# Side-chain substitutions in a minibinder against an actinomycete GntR regulator

A valine on an accessible β-strand sat at the heart of this site, offering a partner both backbone hydrogen bonding and a hydrophobic side chain. It belonged to a GntR-family transcriptional regulator from Actinomycetes, the target of a 73-residue minibinder. All structures and binding effects here were computed, so treat them as plausible estimates rather than measurements.

Target sequence: MTKAPGPARYRVIERWLRERCATLPAGSLLPAESELAERFDVSRMTARQALQNLAAEGLIERRRGAGTFVAPKPLHRADSVLLSFTQDMQRRGMTASSRIVSAGLITSPAEAVQLGRRPDTWVVRIDRIRLADGIPVARERATLPEEFKAVLDHDLATGSLDAALRKLGRQWGKASGYVSARLASEDDAQALELEMPAALLVESRLVYDVEGRPVERTETAYVASRWVIDTGLYVPAQPYEAGSAGAADSAAPTAPAQGPNAAPVTR

Starting binder: GREELLAKARRMAYEIAEGYKRDTGKDVKVTFDPEGPDSARFDFPESPNKAARARFFRRVGELALFFAKIYLQ

The predicted pose of the binder on its target:
């Protein structure tokens, strides 16, 4: 093929922009549509297509009246069943932190029933904004049976909820759940410091202990442009995350299990 | 138009579900919100195939970003 790649013109612009995004810091200014059109000798519609495609991929942010900028680098996450958020950030050389939206005992009939309890019982609810190097990447709501209320005595702004639960004797079992693709709401955007439109990947999980009892419900809304689950990351040995029986501090071994979502519930 | 893009988003959702079935042998239930067609829910069975799970989540994230593209129309 000796012809110039005219039919794929926006892909040439996309490749160039990807390379710029890979080398420039987040927040760097990128060329406008008209500058790209002139530079690559294409129509403004072609340049606009390339910018729209990259914005939809979360690599750039377009700001009305201000221009086009390199988006915050997407964070790649190992399979969530193998690593906590804190462990994932540590592997990446990043600092995990959280902003506490609320944490305490509440009544919530729907959540109590999801945890296998009567509707009128207390549940522990922890609502956090999860940050990587100070950048909001997820909003997480965790709900636990009342017997885990001592977790509220731990520093959840800088510490790991998962580590705190293991210290309270949480035994790993299987998990079930679903995932959704949706737009951020206005409330999501405010909490996560997003410009609309923004996209969320929402993971809802119910975790069971080794006896099949529900012990944790989480709903985590990840900022799609800032958070990507990546198959290329190292996957650590499962028994630590999956198998710490109620004596996590004792270092007593537990039966091996496939990550938290795979252990059989019944015998 | 917007309708055509939403139809494409729904096809993407079904292709994502079929990919998981190809990789794991397990069926995924796809549900769309009738009040707001710019979302998709995937009820999927767990699989020991961790790579398949990660590919599935990555593609769901791509669909979420595609909904943002539709919003710009």
């Amino acid at each position: 093929m000796t012809k110039a790649p005219g039919p794929a013109r926006y892909r040439v612009i996309e490749r160039w922009l990807r390379e710029r995004c890979a080398t420039l810091p987040a927040g760097s200014l990128l060329p406008a549509e008209s500058e790209l059109a002139e530079r690559f000798d294409v129509s403004r519609m072609t340049a606009r297509q390339a910018l729209q495609n990259l914005a939809a991929e979360g690599l750039i942010e377009r700001r009305r009246g201000a221009g086009t900028f390199v988006a915050p680098k997407p964070l790649h996450r190992a399979d969530s069943v193998l690593l906590s958020f804190t462990q994932d950030m540590q592997r990446r050389g990043m600092t995990a932190s959280s902003r506490i939206v609320s944490a305490g005992l509440i009544t919530s009939p729907a959540e109590a029933v999801q945890l296998g309890r009567r509707p009128d019982t207390w549940v522990v609810r922890i609502d956090r904004i999860r940050l990587a190097d100070g950048i909001p990447v997820a909003r997480e709501r965790a709900t636990l049976p009342e017997e885990f209320k001592a977790v509220l005595d731990h520093d959840l702004a800088t510490g790991s909820l998962d580590a705190a639960l293991r210290k309270l004797g949480r035994q790993w079992g299987k998990a079930s759940g679903y995932v959704s693709a949706r737009l951020a709401s206005e409330d999501d955007a405010q909490a996560l410091e997003l410009e609309m439109p923004a996209a969320l990947l929402v993971e809802s999980r119910l975790v069971y202990d080794v006896e099949g009892r529900p012990v944790e419900r989480t709903e985590t809304a990840y900022v799609a442009s800032r958070w990507v689950i990546d198959t290329g990351l190292y996957v650590p040995a499962q028994p630590y995350e999956a198998g710490s029986a109620g004596a996590a501090d004792s270092a007593a071994p537990t039966a091996p299990a496939q990550g938290p979502n795979a252990a059989p519930v019944t015998r | 138009g917007r309708e055509e893009l939403l139809a494409k988003a729904r096809r993407m959702a079904y292709e994502i579900a079929e990919g998981y079935k190809r990789d794991t042998g397990k069926d995924v239930k796809v549900t769309f919100d009738p009040e707001g067609p710019d979302s998709a829910r995937f009820d999927f069975p767990e699989s020991p195939n961790k790579a398949a799970r990660a590919r599935f989540f990555r593609r769901v994230g791509e669909l979420a970003l595609f909904f943002a593209k539709i919003y710009l129309q």

That valine was target Val179. In the starting model, the binder's second strand paired with the target strand, with backbone hydrogen bonds from binder Phe42 to target Val179 and from binder Ala40 to target Ala181. The binder's second helix covered the same residues and the nearby Leu183, Pro197 and Leu201 of the target.

Every substitution was made in the binder, and each step was compared with the best design up to that point, called the reference.

## Step 1: phenylalanine 44 to methionine

The takeaway for phenylalanine 44 to methionine was that predicted binding improved. In the loop after the binder's second strand, Phe44 had rested against target Tyr178 and Val179. Met44 only grazed target Gly177 and Val179, the binder shifted, and its Phe42 lost side-chain contact with Val179.

These sparser contacts did not explain the gain, although a flexible side chain may have let the loop settle more comfortably. Met44 was carried forward.

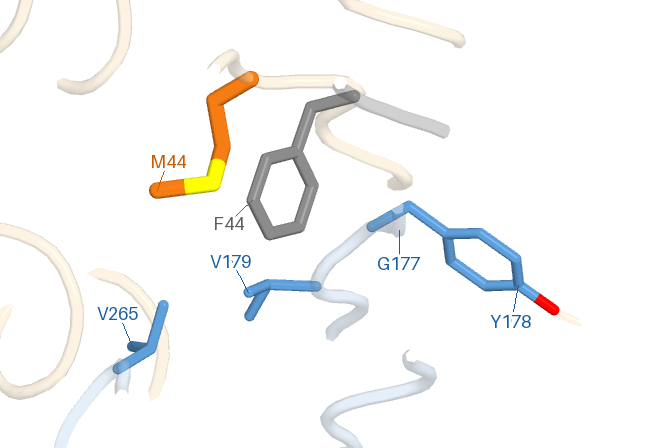
Phenylalanine 44 to methionine, with the old side chain in gray, the new one in orange, and target residues including Gly177, Tyr178 and Val179 in blue. Only one of the repeated predictions is pictured each time, with dashes for its possible hydrogen bonds; a bond that most other predictions lack is treated as absent in the text.

## Step 2: tyrosine 71 to phenylalanine

Set against the reference, the tyrosine 71 to phenylalanine variant was far inferior in predicted binding. Tyr71, near the end of the binder's second helix, had lain against target Leu183 and Pro197, and the variant could not be placed reliably on the target.

Only a hydroxyl had been removed. A polar tip may have suited this end of the interface, though no specific contact accounted for so large a loss. Tyr71 stayed.

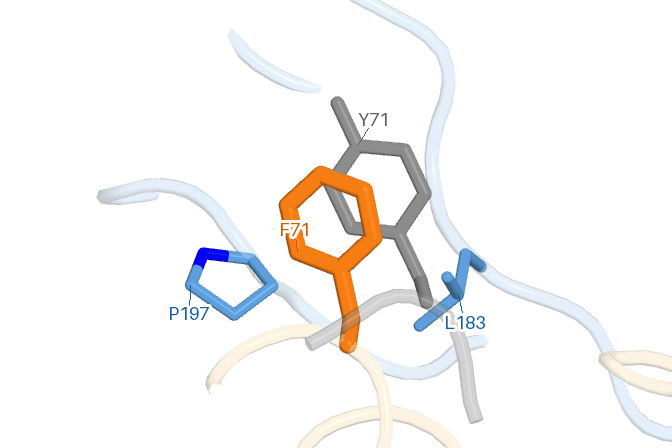
Tyrosine 71 to phenylalanine, beside target Leu183 and Pro197.

## Step 3: valine 60 to alanine

The valine 60 to alanine variant was predicted to bind much less tightly than the reference. From the second helix, Val60 had nestled among target Val179, Ala181 and Leu201. With alanine, no trustworthy arrangement of the complex emerged. Losing two methyl groups probably left a gap in the hydrophobic center of the interface, and Val60 was retained.

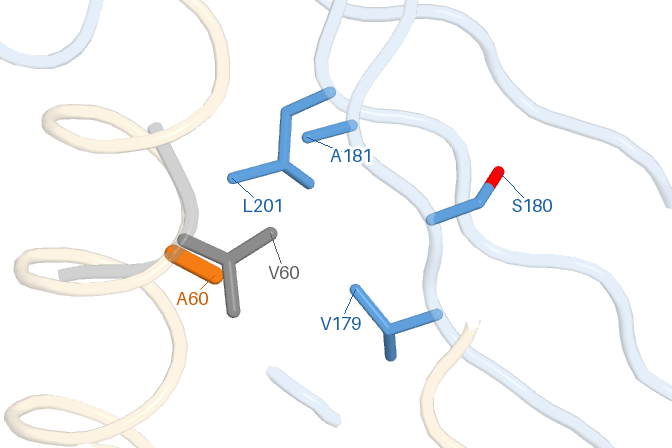
Valine 60 to alanine, overlaid on the earlier design's pose, with target Val179, Ala181 and Leu201.

## Step 4: aspartate 38 to tyrosine

Aspartate 38 to tyrosine was expected to improve binding. In the loop before the second strand, Asp38 had touched and hydrogen-bonded to target Ser180, whereas Tyr38 leaned on target Leu183. As the binder moved, its Glu46 gained a salt bridge to target Arg205 and its Ala64 met target Ala199, while its Ser39 lost a backbone hydrogen bond to target Ala181.

Covering a leucine with an aromatic ring, together with those new contacts, plausibly outweighed the lost hydrogen bonds. Tyr38 joined Met44 in the reference.

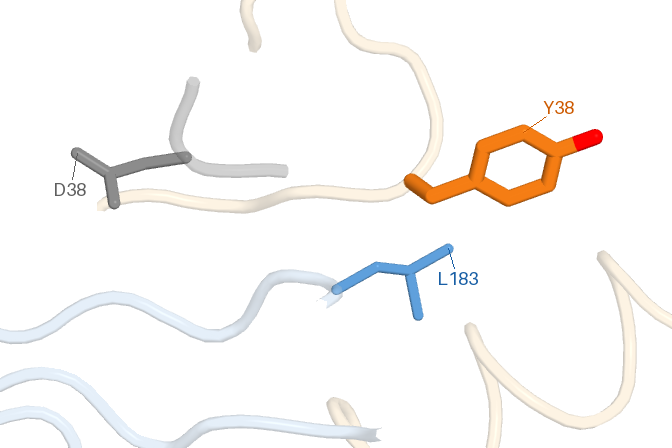
Aspartate 38 to tyrosine near target Leu183, with the old binder overlaid on the new pose.

## Step 5: methionine 44 to tyrosine

With methionine 44 to tyrosine, the design ranked alongside the reference in predicted binding. Met44 had only brushed target Gly177 and Val179, while Tyr44, in a shifted pose, sat against target Tyr178 and Val179 as phenylalanine once had.

An aromatic ring was therefore acceptable in this background, which argued against reading step 1 as a simple need for less bulk. Met44 remained.

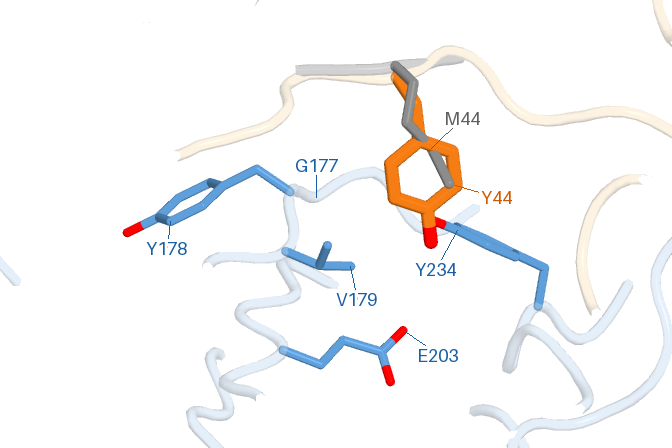
Methionine 44 to tyrosine near target Gly177, Tyr178 and Val179, with the old binder overlaid on the new pose.

## Step 6: arginine 41 to tyrosine

Judged against the reference, arginine 41 to tyrosine diminished predicted binding. Arg41, on the binder's pairing strand, had lain against target Tyr178. Tyr41 contacted target Ser180 instead, and the binder moved.

Arginine's long chain and flat charged group suit an aromatic neighbor, and a small serine probably offered a poorer surface in exchange. Arg41 was kept.

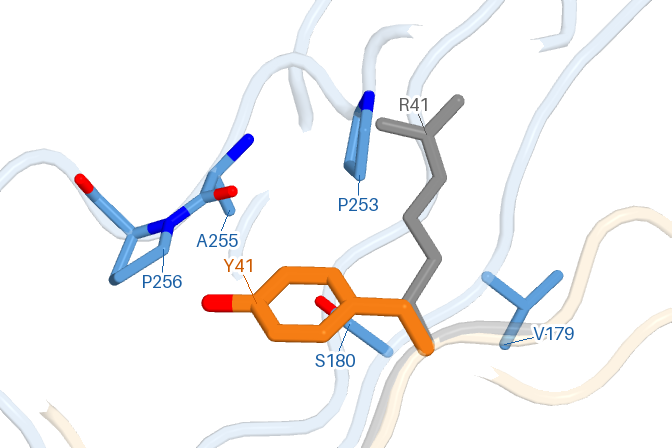
Arginine 41 to tyrosine near target Val179 and Ser180, with the old binder overlaid on the new pose.

## Step 7: alanine 54 to serine

For alanine 54 to serine, the upshot was that predicted binding held steady. Ala54, early in the second helix, had touched target Gly232. The pose changed and Ser54 found no consistent partner, suggesting that the small methyl contact had contributed little. The reference kept alanine.

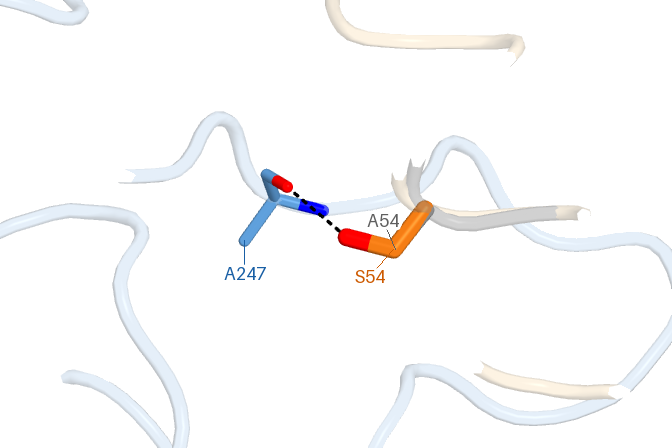
Alanine 54 to serine, with target Ala247 drawn and the old binder overlaid on the new pose.

## Step 8: alanine 40 to histidine and glutamate 46 to histidine

Compared with the reference, the variant combining alanine 40 to histidine and glutamate 46 to histidine was far inferior in computed binding. Binder Ala40 had made a backbone hydrogen bond to target Ala181, and the binder's loop residue Glu46 had formed a salt bridge with target Arg205. The variant had no dependable docking position.

A bulky ring may have crowded the strand pairing, or the lost negative charge may have mattered. The two effects could not be separated, and neither substitution was kept.

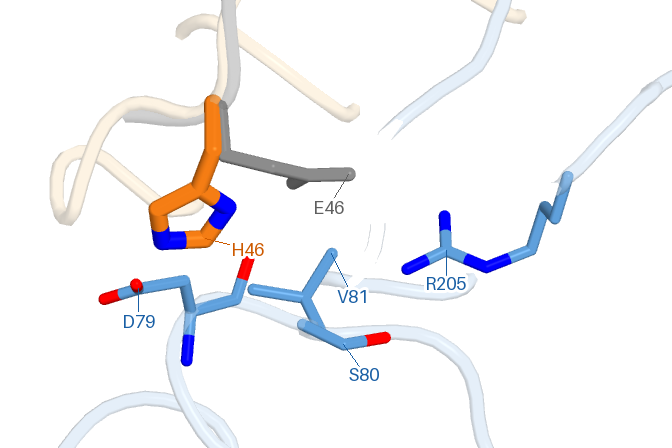
Glutamate 46 to histidine, overlaid on the earlier design's pose, with target Ser80, Val81 and Arg205.

## Step 9: lysine 50 to proline

The lysine 50 to proline variant was modelled as binding about as tightly as the reference. In the loop leading into the second helix, Lys50 had rested on target Val81. Pro50 only skimmed target Tyr234, and in the altered pose binder Phe57 lost contact with target Ile229.

This position apparently needed neither a positive charge nor a long side chain. Lys50 stayed.

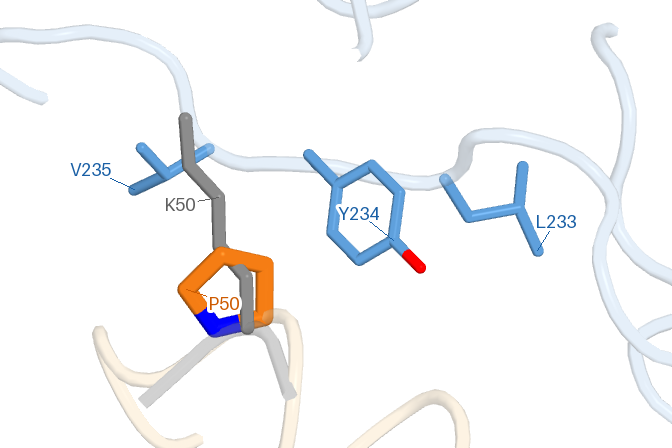
Lysine 50 to proline near target Leu233, Tyr234 and Val235, with the old binder overlaid on the new pose.

## Step 10: glycine 36 to aspartate and alanine 54 to proline

Together, glycine 36 to aspartate and alanine 54 to proline were expected to improve binding. The loop residue Gly36 had lacked a regular partner, and Asp36 lightly touched target Arg182. Pro54 kept alanine's contact with target Gly232 and added target Tyr234. The binder repositioned so that its Met44 lay against target Gly177 and Tyr178 and made a backbone hydrogen bond to Gly177, while its Glu46 lost the salt bridge to target Arg205.

Proline often fits a helix's first turn and sits well against aromatic rings, and aspartate could have been attracted to the arginine. Neither could be credited alone, and both were carried forward.

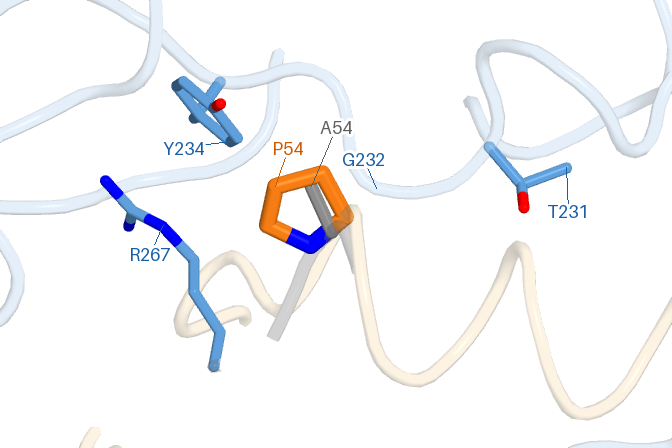
Alanine 54 to proline near target Thr231, Gly232 and Tyr234, with the old binder overlaid on the new pose.

## Step 11: phenylalanine 42 to leucine and leucine 65 to phenylalanine

With phenylalanine 42 to leucine and leucine 65 to phenylalanine, the design ranked far below the reference in predicted binding. Phe42 had engaged target Val179 through both backbone and side chain. Leu65, on the second helix, had fitted against target Ala199, Ala224 and Ser225.

The variant gave no convincing complex. Leucine may have underfilled the first site, or phenylalanine overfilled the second, and both substitutions were dropped.

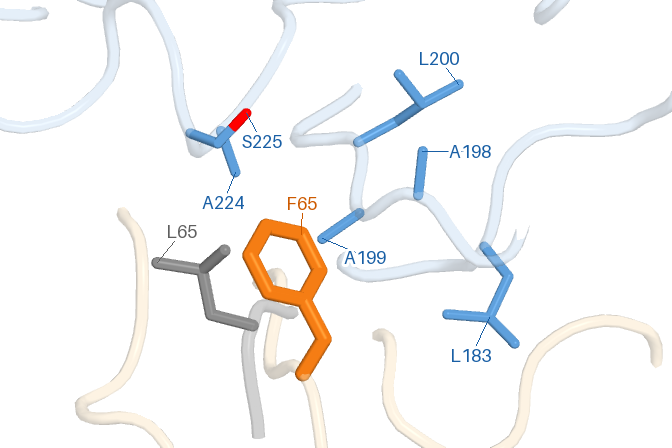
Leucine 65 to phenylalanine, overlaid on the earlier design's pose, with target Ala199, Ala224 and Ser225.

## Step 12: glutamate 46 to glutamine

Relative to the reference, glutamate 46 to glutamine brought essentially no change in predicted binding. Glu46 by then lay against target Lys174. Gln46 preserved that contact in a shifted pose and also reached target Ser176.

The negative charge seemed dispensable in this background, since a neutral side chain of similar shape served equally well. Glu46 remained.

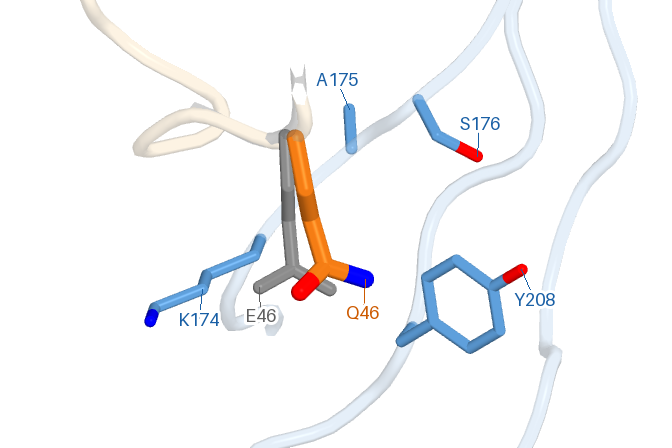
Glutamate 46 to glutamine near target Lys174, Ala175 and Ser176, with the old binder overlaid on the new pose.

## Step 13: tyrosine 71 to arginine

The takeaway for tyrosine 71 to arginine was that computed binding stayed level. Arg71 covered target Leu183 and Pro197 as tyrosine had, and a shift brought binder Ala52 against target Leu82.

Tyrosine and arginine both combine a nonpolar stretch with a polar end, which the phenylalanine of step 2 lacked. That combination probably mattered more here than aromaticity. The reference retained Tyr71.

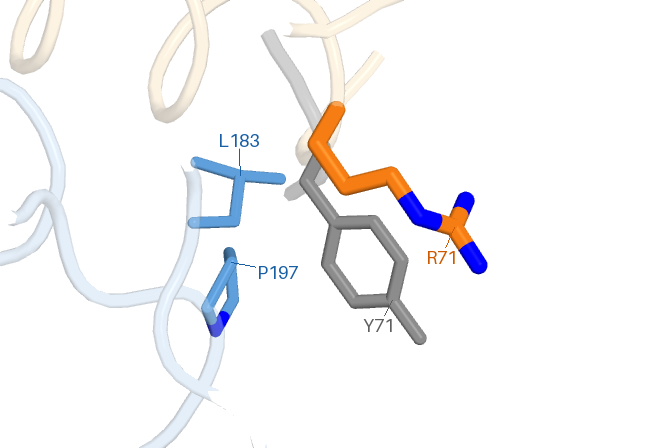
Tyrosine 71 to arginine, beside target Leu183 and Pro197.

## Step 14: aspartate 23 to threonine and arginine 58 to tyrosine

Set beside the reference, the variant with aspartate 23 to threonine and arginine 58 to tyrosine was far poorer in predicted binding. Asp23, on the binder's first helix, had made only glancing contact with target Arg77, as had Arg58, on the second, with target Val228 and Ile229. The variant's position on the target was left uncertain.

Such light contacts did not explain the loss. Altered charges or crowding by the new ring might have contributed, and neither substitution was adopted.

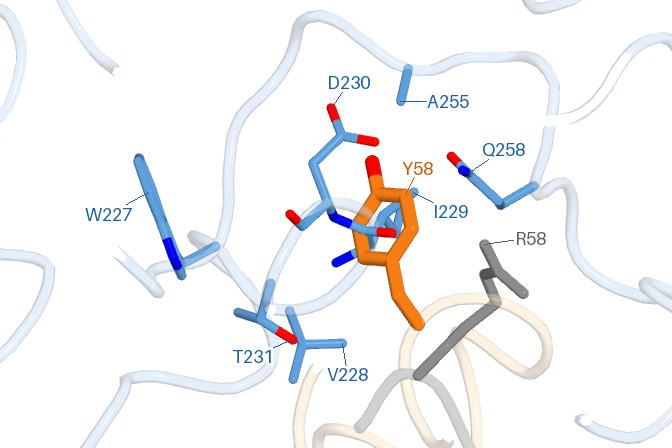
Arginine 58 to tyrosine, overlaid on the earlier design's pose, with target Trp227, Val228 and Ile229.

## Step 15: phenylalanine 57 to methionine

The phenylalanine 57 to methionine variant was predicted to bind about as tightly as the reference. Phe57, on the second helix, had contacted target Val179, Leu201, Glu203 and Thr231, while Met57 contacted target Val179, Leu201 and Ile229. In the new pose, binder Arg53 gained a salt bridge to target Glu203, but binder Phe42 lost its side-chain contact with target Val179, and binder Met44 let go of target Gly177.

Methionine still covered the hydrophobic center, and the other changes may have cancelled out. Phe57 stayed.

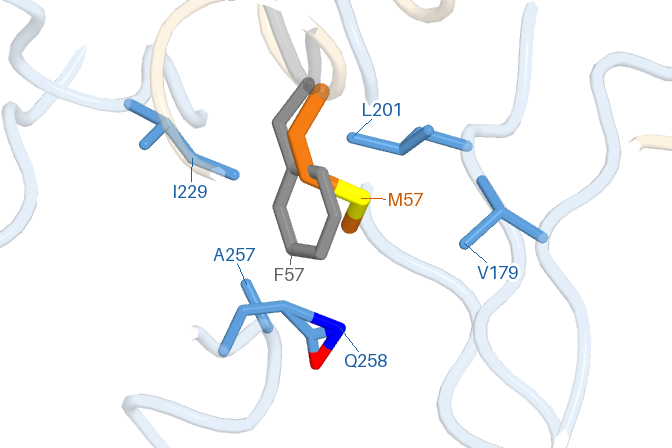
Phenylalanine 57 to methionine near target Val179, Leu201 and Ile229, with the old binder overlaid on the new pose.

## Step 16: phenylalanine 67 to isoleucine

Phenylalanine 67 to isoleucine was expected to weaken binding greatly. Phe67 had reached from the second helix to target Ala181, whereas Ile67 met target Leu183. The binder moved, its Met44 no longer resting on target Gly177 and Tyr178, nor its Glu46 on target Lys174.

The shorter, branched side chain probably could not reach the small alanine, and the adjustment seemed to loosen a distant loop. Phe67 was kept.

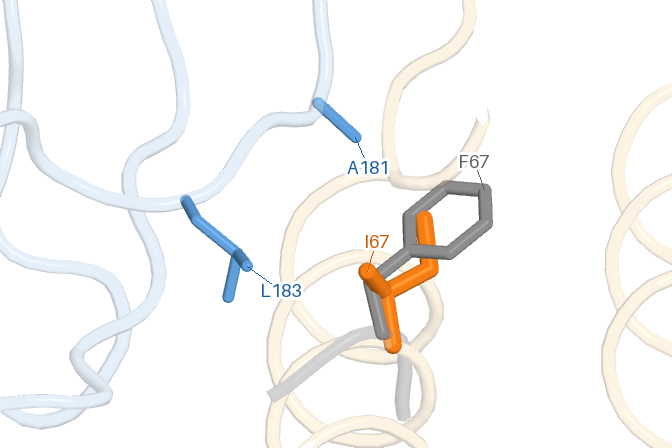
Phenylalanine 67 to isoleucine near target Ala181 and Leu183, with the old binder overlaid on the new pose.

## The best design and what the predictions favored

The best design came from step 10 and differed from the start by Asp36, Tyr38, Met44 and Pro54. It ranked far above the start in predicted binding, and its interface was modelled with confidence.

Final binder: GREELLAKARRMAYEIAEGYKRDTGKDVKVTFDPEDPYSARFDMPESPNKAARPRFFRRVGELALFFAKIYLQ

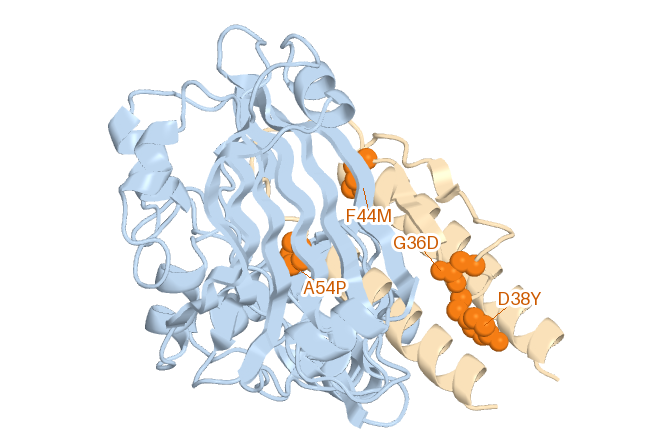
The whole final complex, with the target in pale blue, the binder in pale orange, and side chains that differ from the start as orange spheres.

The predictions favored a binder that ran along the target's strand, with backbone hydrogen bonds from binder Ala40, Phe42, Met44, Ser47 and Asn49 to target Ala181, Val179, Gly177, Ala175 and Gly173, respectively. Beside that pairing, target Val179, Ala181 and Leu201 called for well-fitted hydrophobic cover from the binder's helix: valine at 60, phenylalanine or methionine at 57, and phenylalanine at 67.

Around this center, the favored binder residues were tyrosine at 38 against target Leu183, arginine at 41 against target Tyr178, methionine or tyrosine at 44, and a long, polar-tipped side chain at 71. Asp36 and Pro54 were favored as a pair, while glutamine at 46 and proline at 50 were tolerated.

The predictions argued against alanine at binder position 60, isoleucine at 67, phenylalanine at 71 and, less strongly, tyrosine at 41. They also strongly disfavored the paired substitutions at 40 and 46, 42 and 65, and 23 and 58, without showing which member of each pair was responsible.